Student: A tyrosine sits on a strand in this site, with helices nearby. The target is a putative pre-16S rRNA nuclease from an Acidimicrobiales bacterium, possibly just one domain.

Target sequence: MEPSEQRAGDRFAGRGLGIDLGAVRIGVALCDSNGTLATPYQTVSRSGNPNLDHQRLRALVEECDAAFVVIGVPYSLASGEIGPAAHSTLDEIEQIRRSFGEHVDVHLQDERLTSVTAEQRLTEMGIKGKRRKQLVDQIAAAVILQTWIDGETSGGSGHAHALGKG

Starting minibinder, 75 residues: SIKKAVEIVIEKVKEEKEKGAKEFFPLAQAKEEDEPIRVGVMQSGKTPILFADTKDIEEILEASDLLAEELKKLQ

Co-folded model of the target and the binder:
Amino acid sequence: MEPSEQRAGDRFAGRGLGIDLGAVRIGVALCDSNGTLATPYQTVSRSGNPNLDHQRLRALVEECDAAFVVIGVPYSLASGEIGPAAHSTLDEIEQIRRSFGEHVDVHLQDERLTSVTAEQRLTEMGIKGKRRKQLVDQIAAAVILQTWIDGETSGGSGHAHALGKG
Amino acid sequence: SIKKAVEIVIEKVKEEKEKGAKEFFPLAQAKEEDEPIRVGVMQSGKTPILFADTKDIEEILEASDLLAEELKKLQ
């Protein structure tokens, strides 16, 4: 089996997904291997069975041929302060790593700075109900992914760190 | 077309920046059908986010490439 080849000039080994692990819905965002702009992509509704939810996330990784994912965490990576919501998120992230396998790099991004302005703007455009809630979650995932991309392209300061495995 | 919609979005971004707006969400319609695809950017933090209400990966990536190129010119 030949290892994957990264194209010359690309910032990343392939496409990437951003993931917002919400309690009711999981938001998913997408970027290309050039790491230019993140965009809302999909929503996974919580089924009550985490293994099934993670299988659905793995299916999206395969559909996009994603090389990495960025998952939001509700704590500061720089300070290391960890609250109850962060502990629950970290536990689920480990389950997700097992489900995805080692060929998909998993990175973490501090999501405490996620904006809530999206819901107001979507309402102004006439997007309502379930569609609006799904888009809000997807936009949150896009903010997570874009913030991580910006950290990776700003000269390697180390403020946004990868926890990926080779 | 997605290219035409991107041009409209970029003009709106320029207008918002000239007004000193720090947050904005300009959109344009990429298709004229009953279920139009909207393309835009959402500026709420440091880097804008692409918005495209389609699940077609190739349409998303085309819009992303075009918007990213135009946004670099505005720096």
């Amino acid at each position: 089996m030949e290892p994957s080849e990264q194209r010359a000039g690309d910032r990343f080994a392939g496409r990437g997904l951003g993931i917002d692990l919400g309690a009711v819905r999981i938001g998913v965002a997408l970027c290309d291997s050039n790491g230019t702009l993140a965009t809302p992509y999909q929503t996974v509704s919580r089924s009550g069975n985490p293994n099934l939810d993670h299988q659905r996330l793995r299916a999206l990784v395969e559909e996009c041929d994603a090389a990495f994912v960025v998952i939001g965490v509700p704590y500061s990576l720089a300070s290391g302060e960890i609250g109850p919501a962060a502990h629950s998120t970290l536990d689920e992230i480990e389950q997700i790593r097992r489900s995805f396998g080692e060929h998909v790099d998993v990175h973490l991004q501090d999501e405490r700075l996620t904006s809530v302005t999206a819901e107001q703007r979507l309402t102004e455009m006439g997007i309502k109900g379930k569609r609006r809630k799904q888009l809000v979650d997807q936009i949150a995932a896009a903010v997570i992914l874009q913030t991580w991309i910006d950290g990776e392209t700003s000269g390697g300061s180390g403020h946004a760190h990868a926890l990926g495995k080779g | 077309s997605i290219k035409k919609a991107v041009e409209i979005v970029i003009e709106k971004v320029k207008e918002e920046k000239e007004k000193g707006a720090k947050e904005f969400f300009p959109l344009a319609q990429a298709k004229e059908e009953d279920e139009p695809i909207r393309v835009g950017v959402m500026q709420s933090g440091k880097t804008p986010i692409l918005f495209a209400d389609t699940k077609d990966i190739e349409e998303i990536l085309e819009a992303s490439d075009l918007l990213a190129e135009e946004l670099k010119k505005l720096q």

Tutor: That is the target's Tyr41. All structures and binding effects here are computed predictions, not measurements. Each design edits the parent sequence, meaning the best binder so far.

Student: Do R38A and M42P favour binding or disfavour it?

Tutor: They strongly disfavour it in the prediction, and no reliable pose emerges. On the binder's second strand, Arg38 only grazes the target, while Met42 rests against target Ala118 and Ile139. Proline lacks a backbone NH and may disrupt that strand.

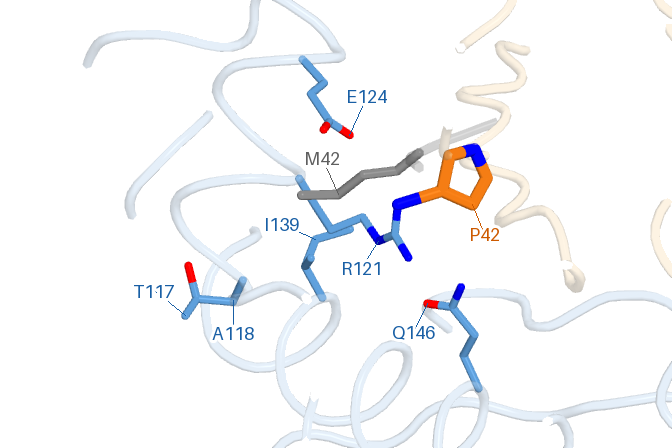
M42P near target Ala118 and Ile139, with the old side chain gray, the new one orange and target residues blue. The close-ups each come from a single predicted structure, whose polar contacts are dashed; the text follows the consensus of the predictions, so the two can differ.

Student: Is predicted binding worse or better with I49E, L50K and I57F?

Tutor: Far worse, with the placement uncertain. On the binder's third strand, Ile49 contacts target Ala142 and Val143, and Leu50 contacts target Leu37 and Thr39. Burying charges there is probably costly. Phenylalanine also adds bulk to the second helix, beside target Tyr41.

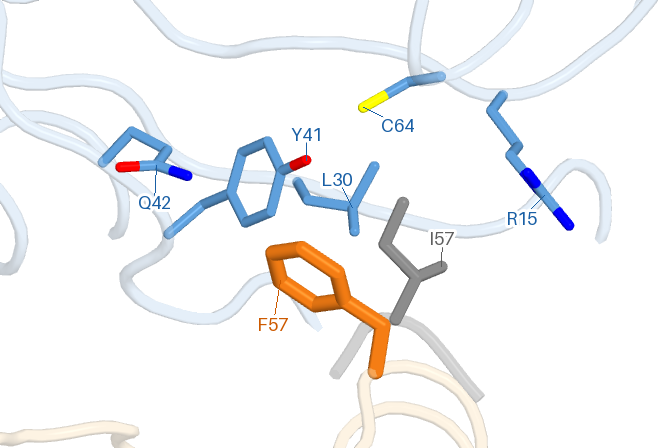
I57F laid onto the earlier pose, near target Leu30, Tyr41 and Cys64.

Student: Are L27I and R38F tolerated without loss of affinity?

Tutor: No, predicted affinity drops. Ile27, on the first strand, keeps target Met125 and adds Leu122, while Phe38 reaches target Ile127 and Arg131. But binder Phe25 loses target Met125, and binder Leu61 loses target Asp32, which may offset those gains.

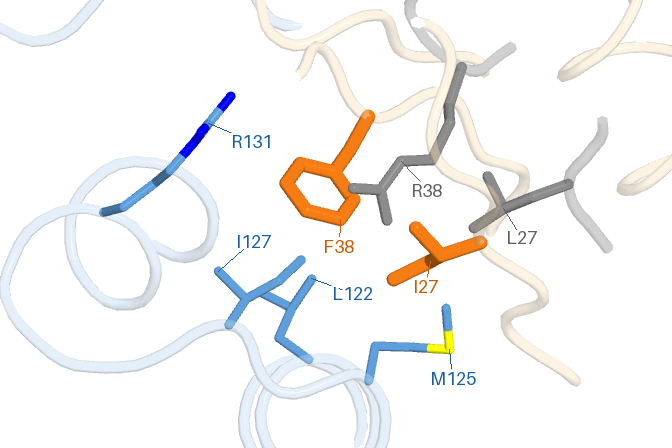
R38F and L27I with target Leu122, Met125, Ile127 and Arg131.

Student: How's binding affected by T47R, I60S and D65N?

Tutor: Very negatively, in a prediction with no settled pose. In the parent sequence, Thr47 hydrogen-bonds to target Asp150, and Ile60 lies against target Thr39 and Tyr41. Serine would give up that nonpolar cover, perhaps outweighing any relief from removing binder Asp65's charge beside target Asp32.

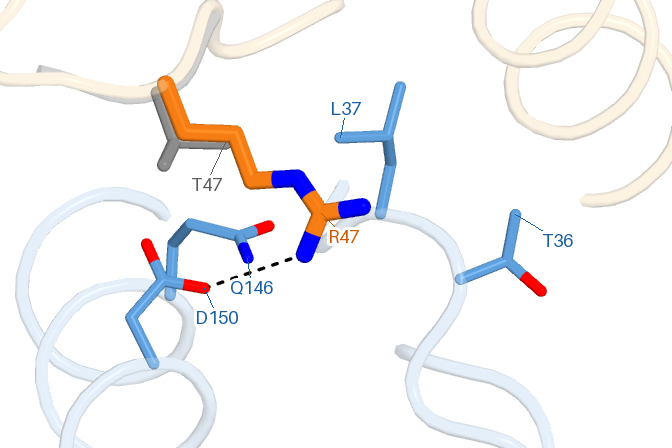
T47R near target Gln146 and Asp150.

Student: Would swapping the parent sequence for the I49Y, I57M variant improve our hit?

Tutor: No, it is a predicted setback, without a dependable pose. Both edits replace branched side chains that contact the target. Tyrosine may be too large beside target Ala142 and Val143, though methionine could share the blame.

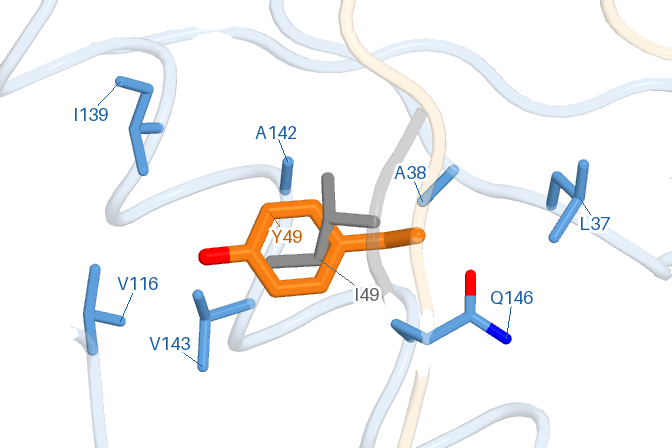
I49Y near target Ala142, Val143 and Gln146.

Student: What's the predicted effect of D53Y and E59I?

Tutor: Positive, so both carry forward. Position 53, on the third strand, trades a salt bridge with target Arg131 for packing against target Leu135. Binder Ile49 and Phe51 also gain target Pro40, although some other contacts go. Position 59 has no lasting target contact either way. Extra nonpolar burial is a plausible explanation, but neither edit is isolated.

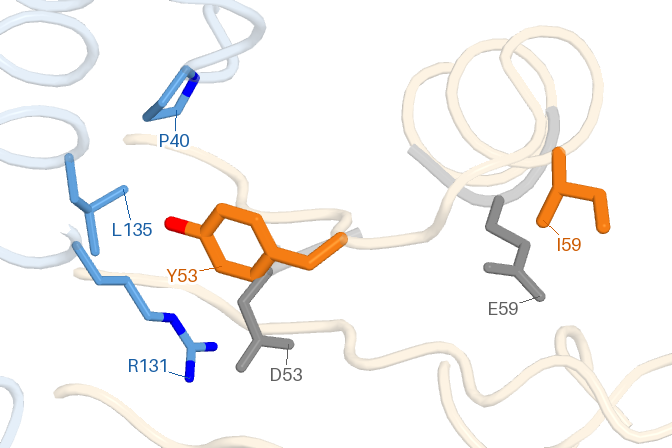
D53Y and E59I with target Pro40, Arg131 and Leu135.

Student: Do F25L and S64Q favour binding or disfavour it?

Tutor: They are predicted to disfavour it heavily, and the pose is unresolved. In the parent sequence, loop residue Phe25 touches target Met125, and Ser64, on the second helix, hydrogen-bonds to target Asp32's backbone. One side chain shrinks and the other lengthens, but the cause is unclear.

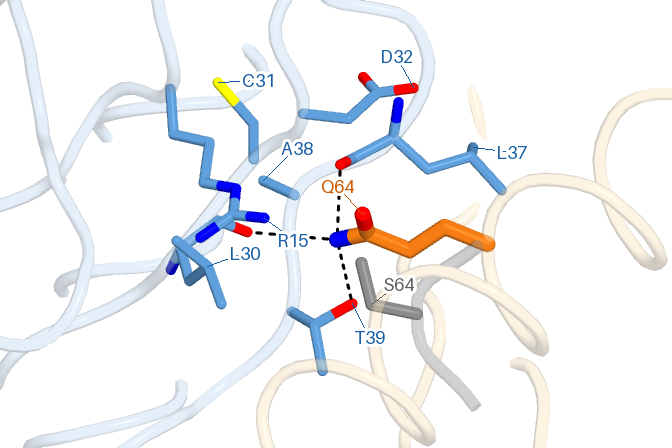
S64Q near target Arg15, Asp32 and Thr39.

Student: Is binding worse or better with S44M, P48S and A52V?

Tutor: Better, by prediction, and all three stay. These strand positions touch the target only lightly afterwards, and position 48 loosens its contact with target Leu37. Elsewhere, binder Met42 regains target Ile139, and binder Ile49 exchanges target Pro40 for Ala38 and Gln146. The benefit may be indirect, through how the strands sit.

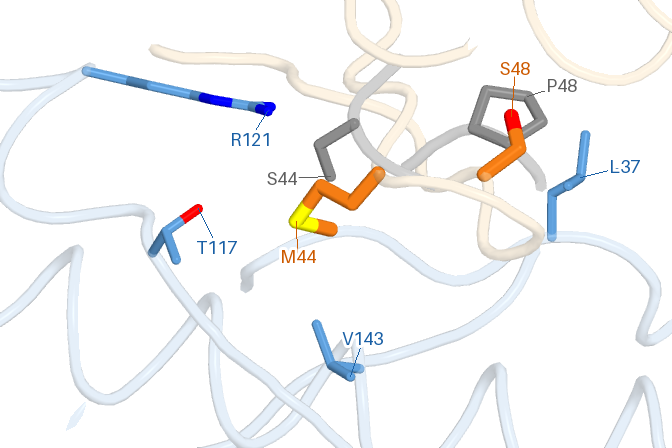
S44M and P48S with target Leu37, Thr117, Arg121 and Val143.

Student: Are I60F and S64Q tolerated without loss of affinity?

Tutor: Yes, and predicted affinity even improves, making this the parent sequence. Ile60 has no persistent contact by this stage, whereas Phe60 covers target Leu30, Thr39 and Tyr41. Where Ser64 only brushes the surface, Gln64 hydrogen-bonds to target Arg15, Thr39 and the Leu30 backbone. Both seem to bridge a gap with their greater reach. S64Q also appears in the earlier setback, so context apparently matters.

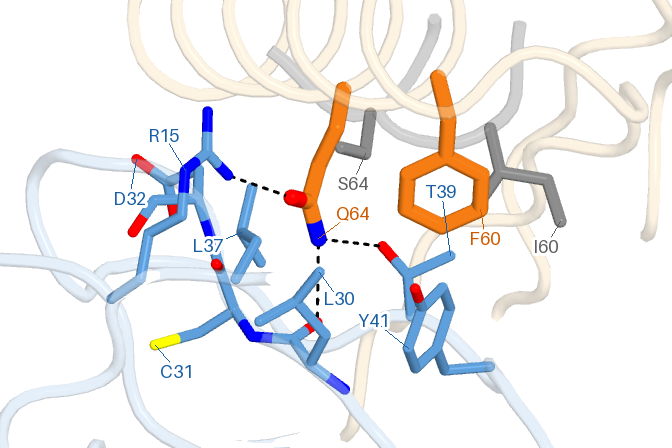
S64Q and I60F with target Arg15, Leu30, Thr39 and Tyr41.

Student: How's binding affected by F25L and E32V?

Tutor: Very negatively, the prediction says. Position 25 moves from target Met125 to Arg121 as the pose shifts. Binder Ile49 loses target Gln146, and binder Phe51 loses target Pro40. Position 32, on the first strand, has no regular target contact, so any effect there is presumably indirect.

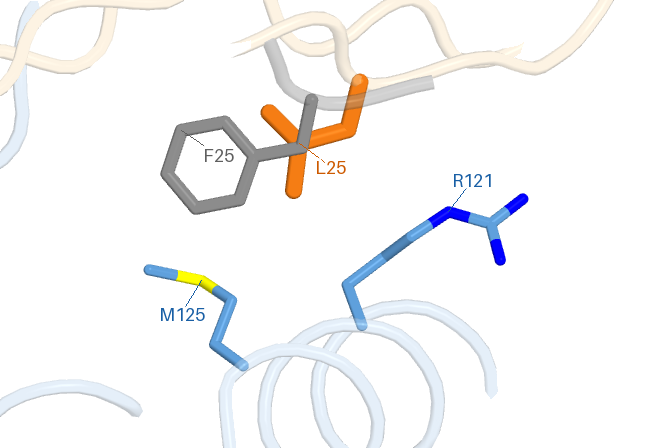
F25L with target Arg121 and Met125.

Student: Would swapping in F25L, D65Y and A68V improve our hit?

Tutor: No, a large setback is predicted, with no trustworthy pose. Binder Asp65 now forms a salt bridge with target Arg15 and hydrogen bonds with target Ser33, a network tyrosine is unlikely to reproduce. Valine might also crowd target Asp32 and Leu37, where binder Ala68 fits.

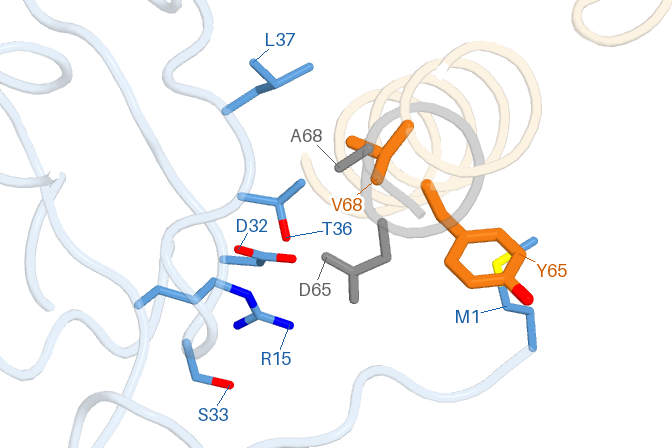
D65Y and A68V near target Arg15, Asp32, Ser33 and Leu37.

Student: What's the effect of E23N and F25L?

Tutor: Neutral, as predicted, so the parent sequence stands. Asn23 replaces the loop's salt bridge to target Arg121 with a hydrogen bond, and Leu25 keeps target Met125. Leucine can therefore serve here, and F25L alone need not explain the earlier losses.

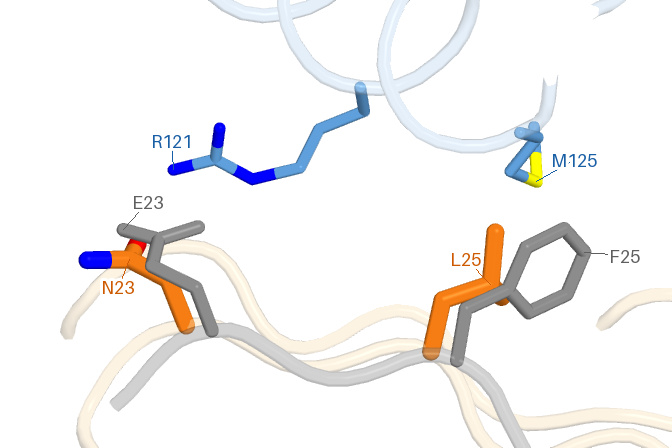
E23N and F25L with target Arg121 and Met125.

Student: Do F60L and A68I favour binding or disfavour it?

Tutor: They sharply disfavour predicted binding. Leu60 keeps target Tyr41 but loses Leu30 and Thr39, and binder Gln64 loses its hydrogen bond to target Arg15. Ile68 adds target Thr36. The smaller residue at 60 may leave a gap, or the larger one at 68 may displace the helix.

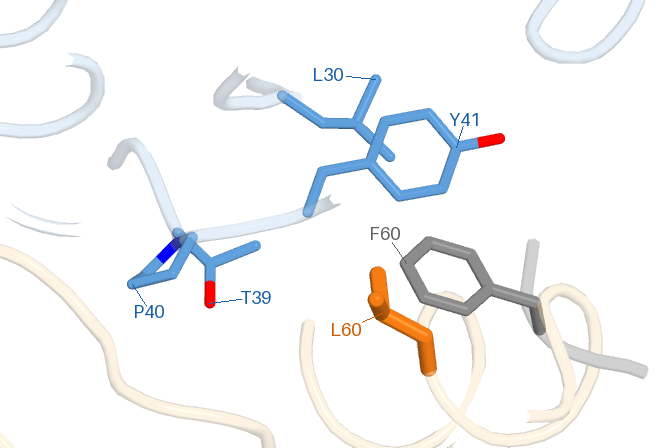
F60L with target Leu30, Thr39, Pro40 and Tyr41.

Student: Is binding worse or better with F25L, I57L and K72L?

Tutor: Much worse, computationally. Leu57 retains target Tyr41 and Glu63, and Leu72 adds target Leu37 to Thr36. Leu25 only skims target Met125, and binder Glu23 loses its salt bridge. Those modest changes don't readily explain so large a drop.

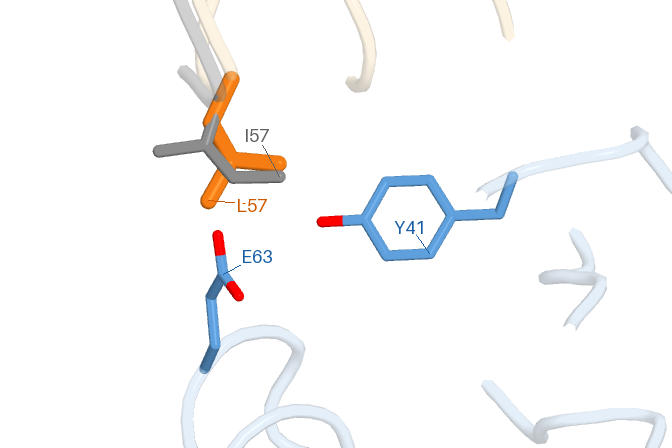
I57L with target Tyr41 and Glu63.

Student: Are K17R, T47I and F51M tolerated without loss of affinity?

Tutor: Yes, predicted affinity is about unchanged, and the parent sequence stays. Position 17, on the first helix, makes no sustained target contact. Ile47 still meets target Gln146, and Met51 keeps target Pro40 and Ile139 while losing Leu135. A flexible nonpolar chain seems an adequate substitute for the ring.

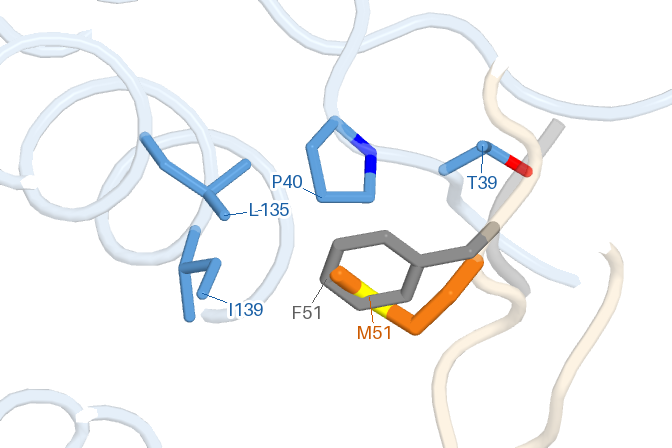
F51M with target Thr39, Pro40, Leu135 and Ile139.

Student: How's binding affected by I49Y and A68M?

Tutor: Very negatively, with no convincing predicted pose. Binder Ile49 sits against target Ala142 and Gln146, and binder Ala68 against target Asp32 and Leu37. Both replacements are bulkier, so crowding is plausible at either site.

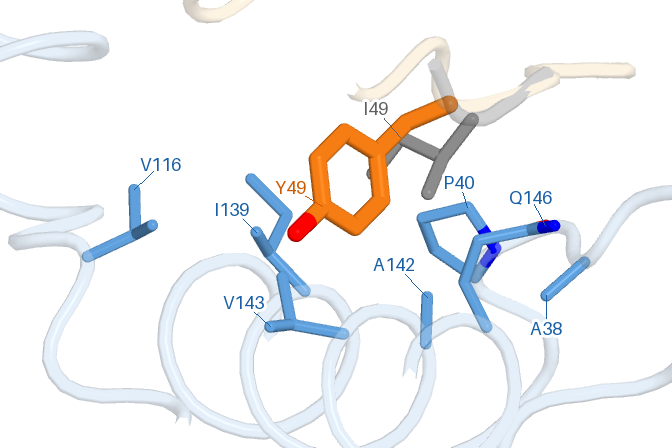
I49Y laid onto the earlier pose, near target Ala142, Val143 and Gln146.

Student: Would the T47H, L61Y, D65S variant improve on the parent sequence?

Tutor: No, it is a major predicted setback. His47 gains a hydrogen bond to target Asp150, and Tyr61 keeps the contact with target Arg15. Ser65, however, loses aspartate's links to target Arg15 and Ser33. That network may be worth more than escaping repulsion from target Asp32.

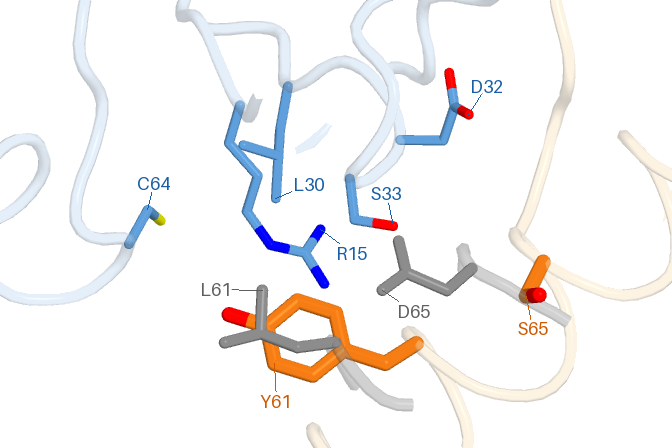
L61Y and D65S near target Arg15, Asp32 and Ser33.

Student: What's the predicted effect of K4E and E23N?

Tutor: Neutral, so neither is kept. Position 4, on the first helix, holds no target contact, and Asn23 only grazes target Arg121. The loop's salt bridge looks dispensable.

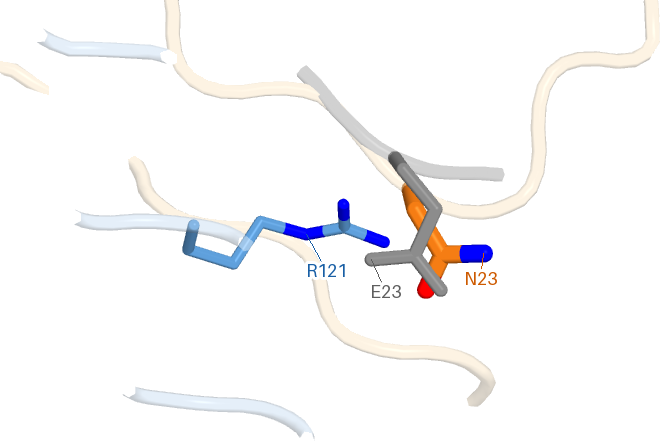
E23N with target Arg121.

Student: Which design comes out best?

Tutor: The one carrying S44M, P48S, A52V, D53Y, E59I, I60F and S64Q. Its predicted binding is far better than the start's, with a confidently modelled interface.

Final sequence: SIKKAVEIVIEKVKEEKEKGAKEFFPLAQAKEEDEPIRVGVMQMGKTSILFVYTKDIEIFLEAQDLLAEELKKLQ

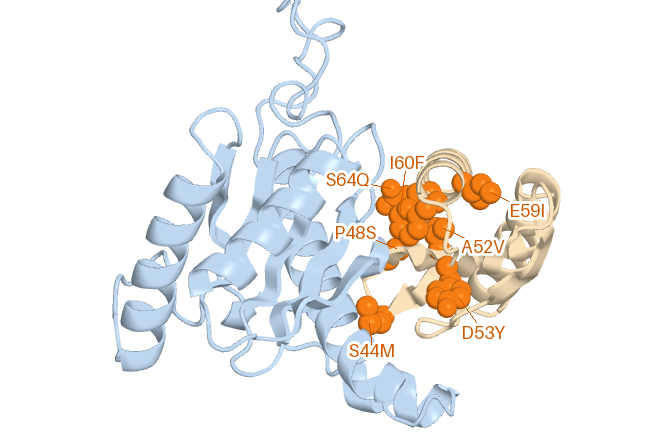
The final complex, with the target pale blue, the binder pale orange and side chains that differ from the start as orange spheres.

Student: So what does this target want from a binder?

Tutor: The predictions favour a nonpolar strand and a closely fitted helix. On the strand, binder Leu50 makes a backbone hydrogen bond with target Ala38, compact Ile49 meets target Ala142, and phenylalanine or methionine at 51 covers target Pro40 and Ile139. Binder Met42 also reaches that isoleucine.

On the binder's helix, they favour Ile57 and aromatic Phe60 against target Tyr41, Gln64 and Asp65 as polar partners for target Arg15, and small Ala68 beside target Leu37. The salt bridge from binder position 23 seems optional.

They argue against proline at 42, charges at 49 and 50, tyrosine at 49, smaller side chains at 60, replacing Asp65 and adding bulk at 68. Each of those edits comes bundled with others, so the individual lessons remain inferences.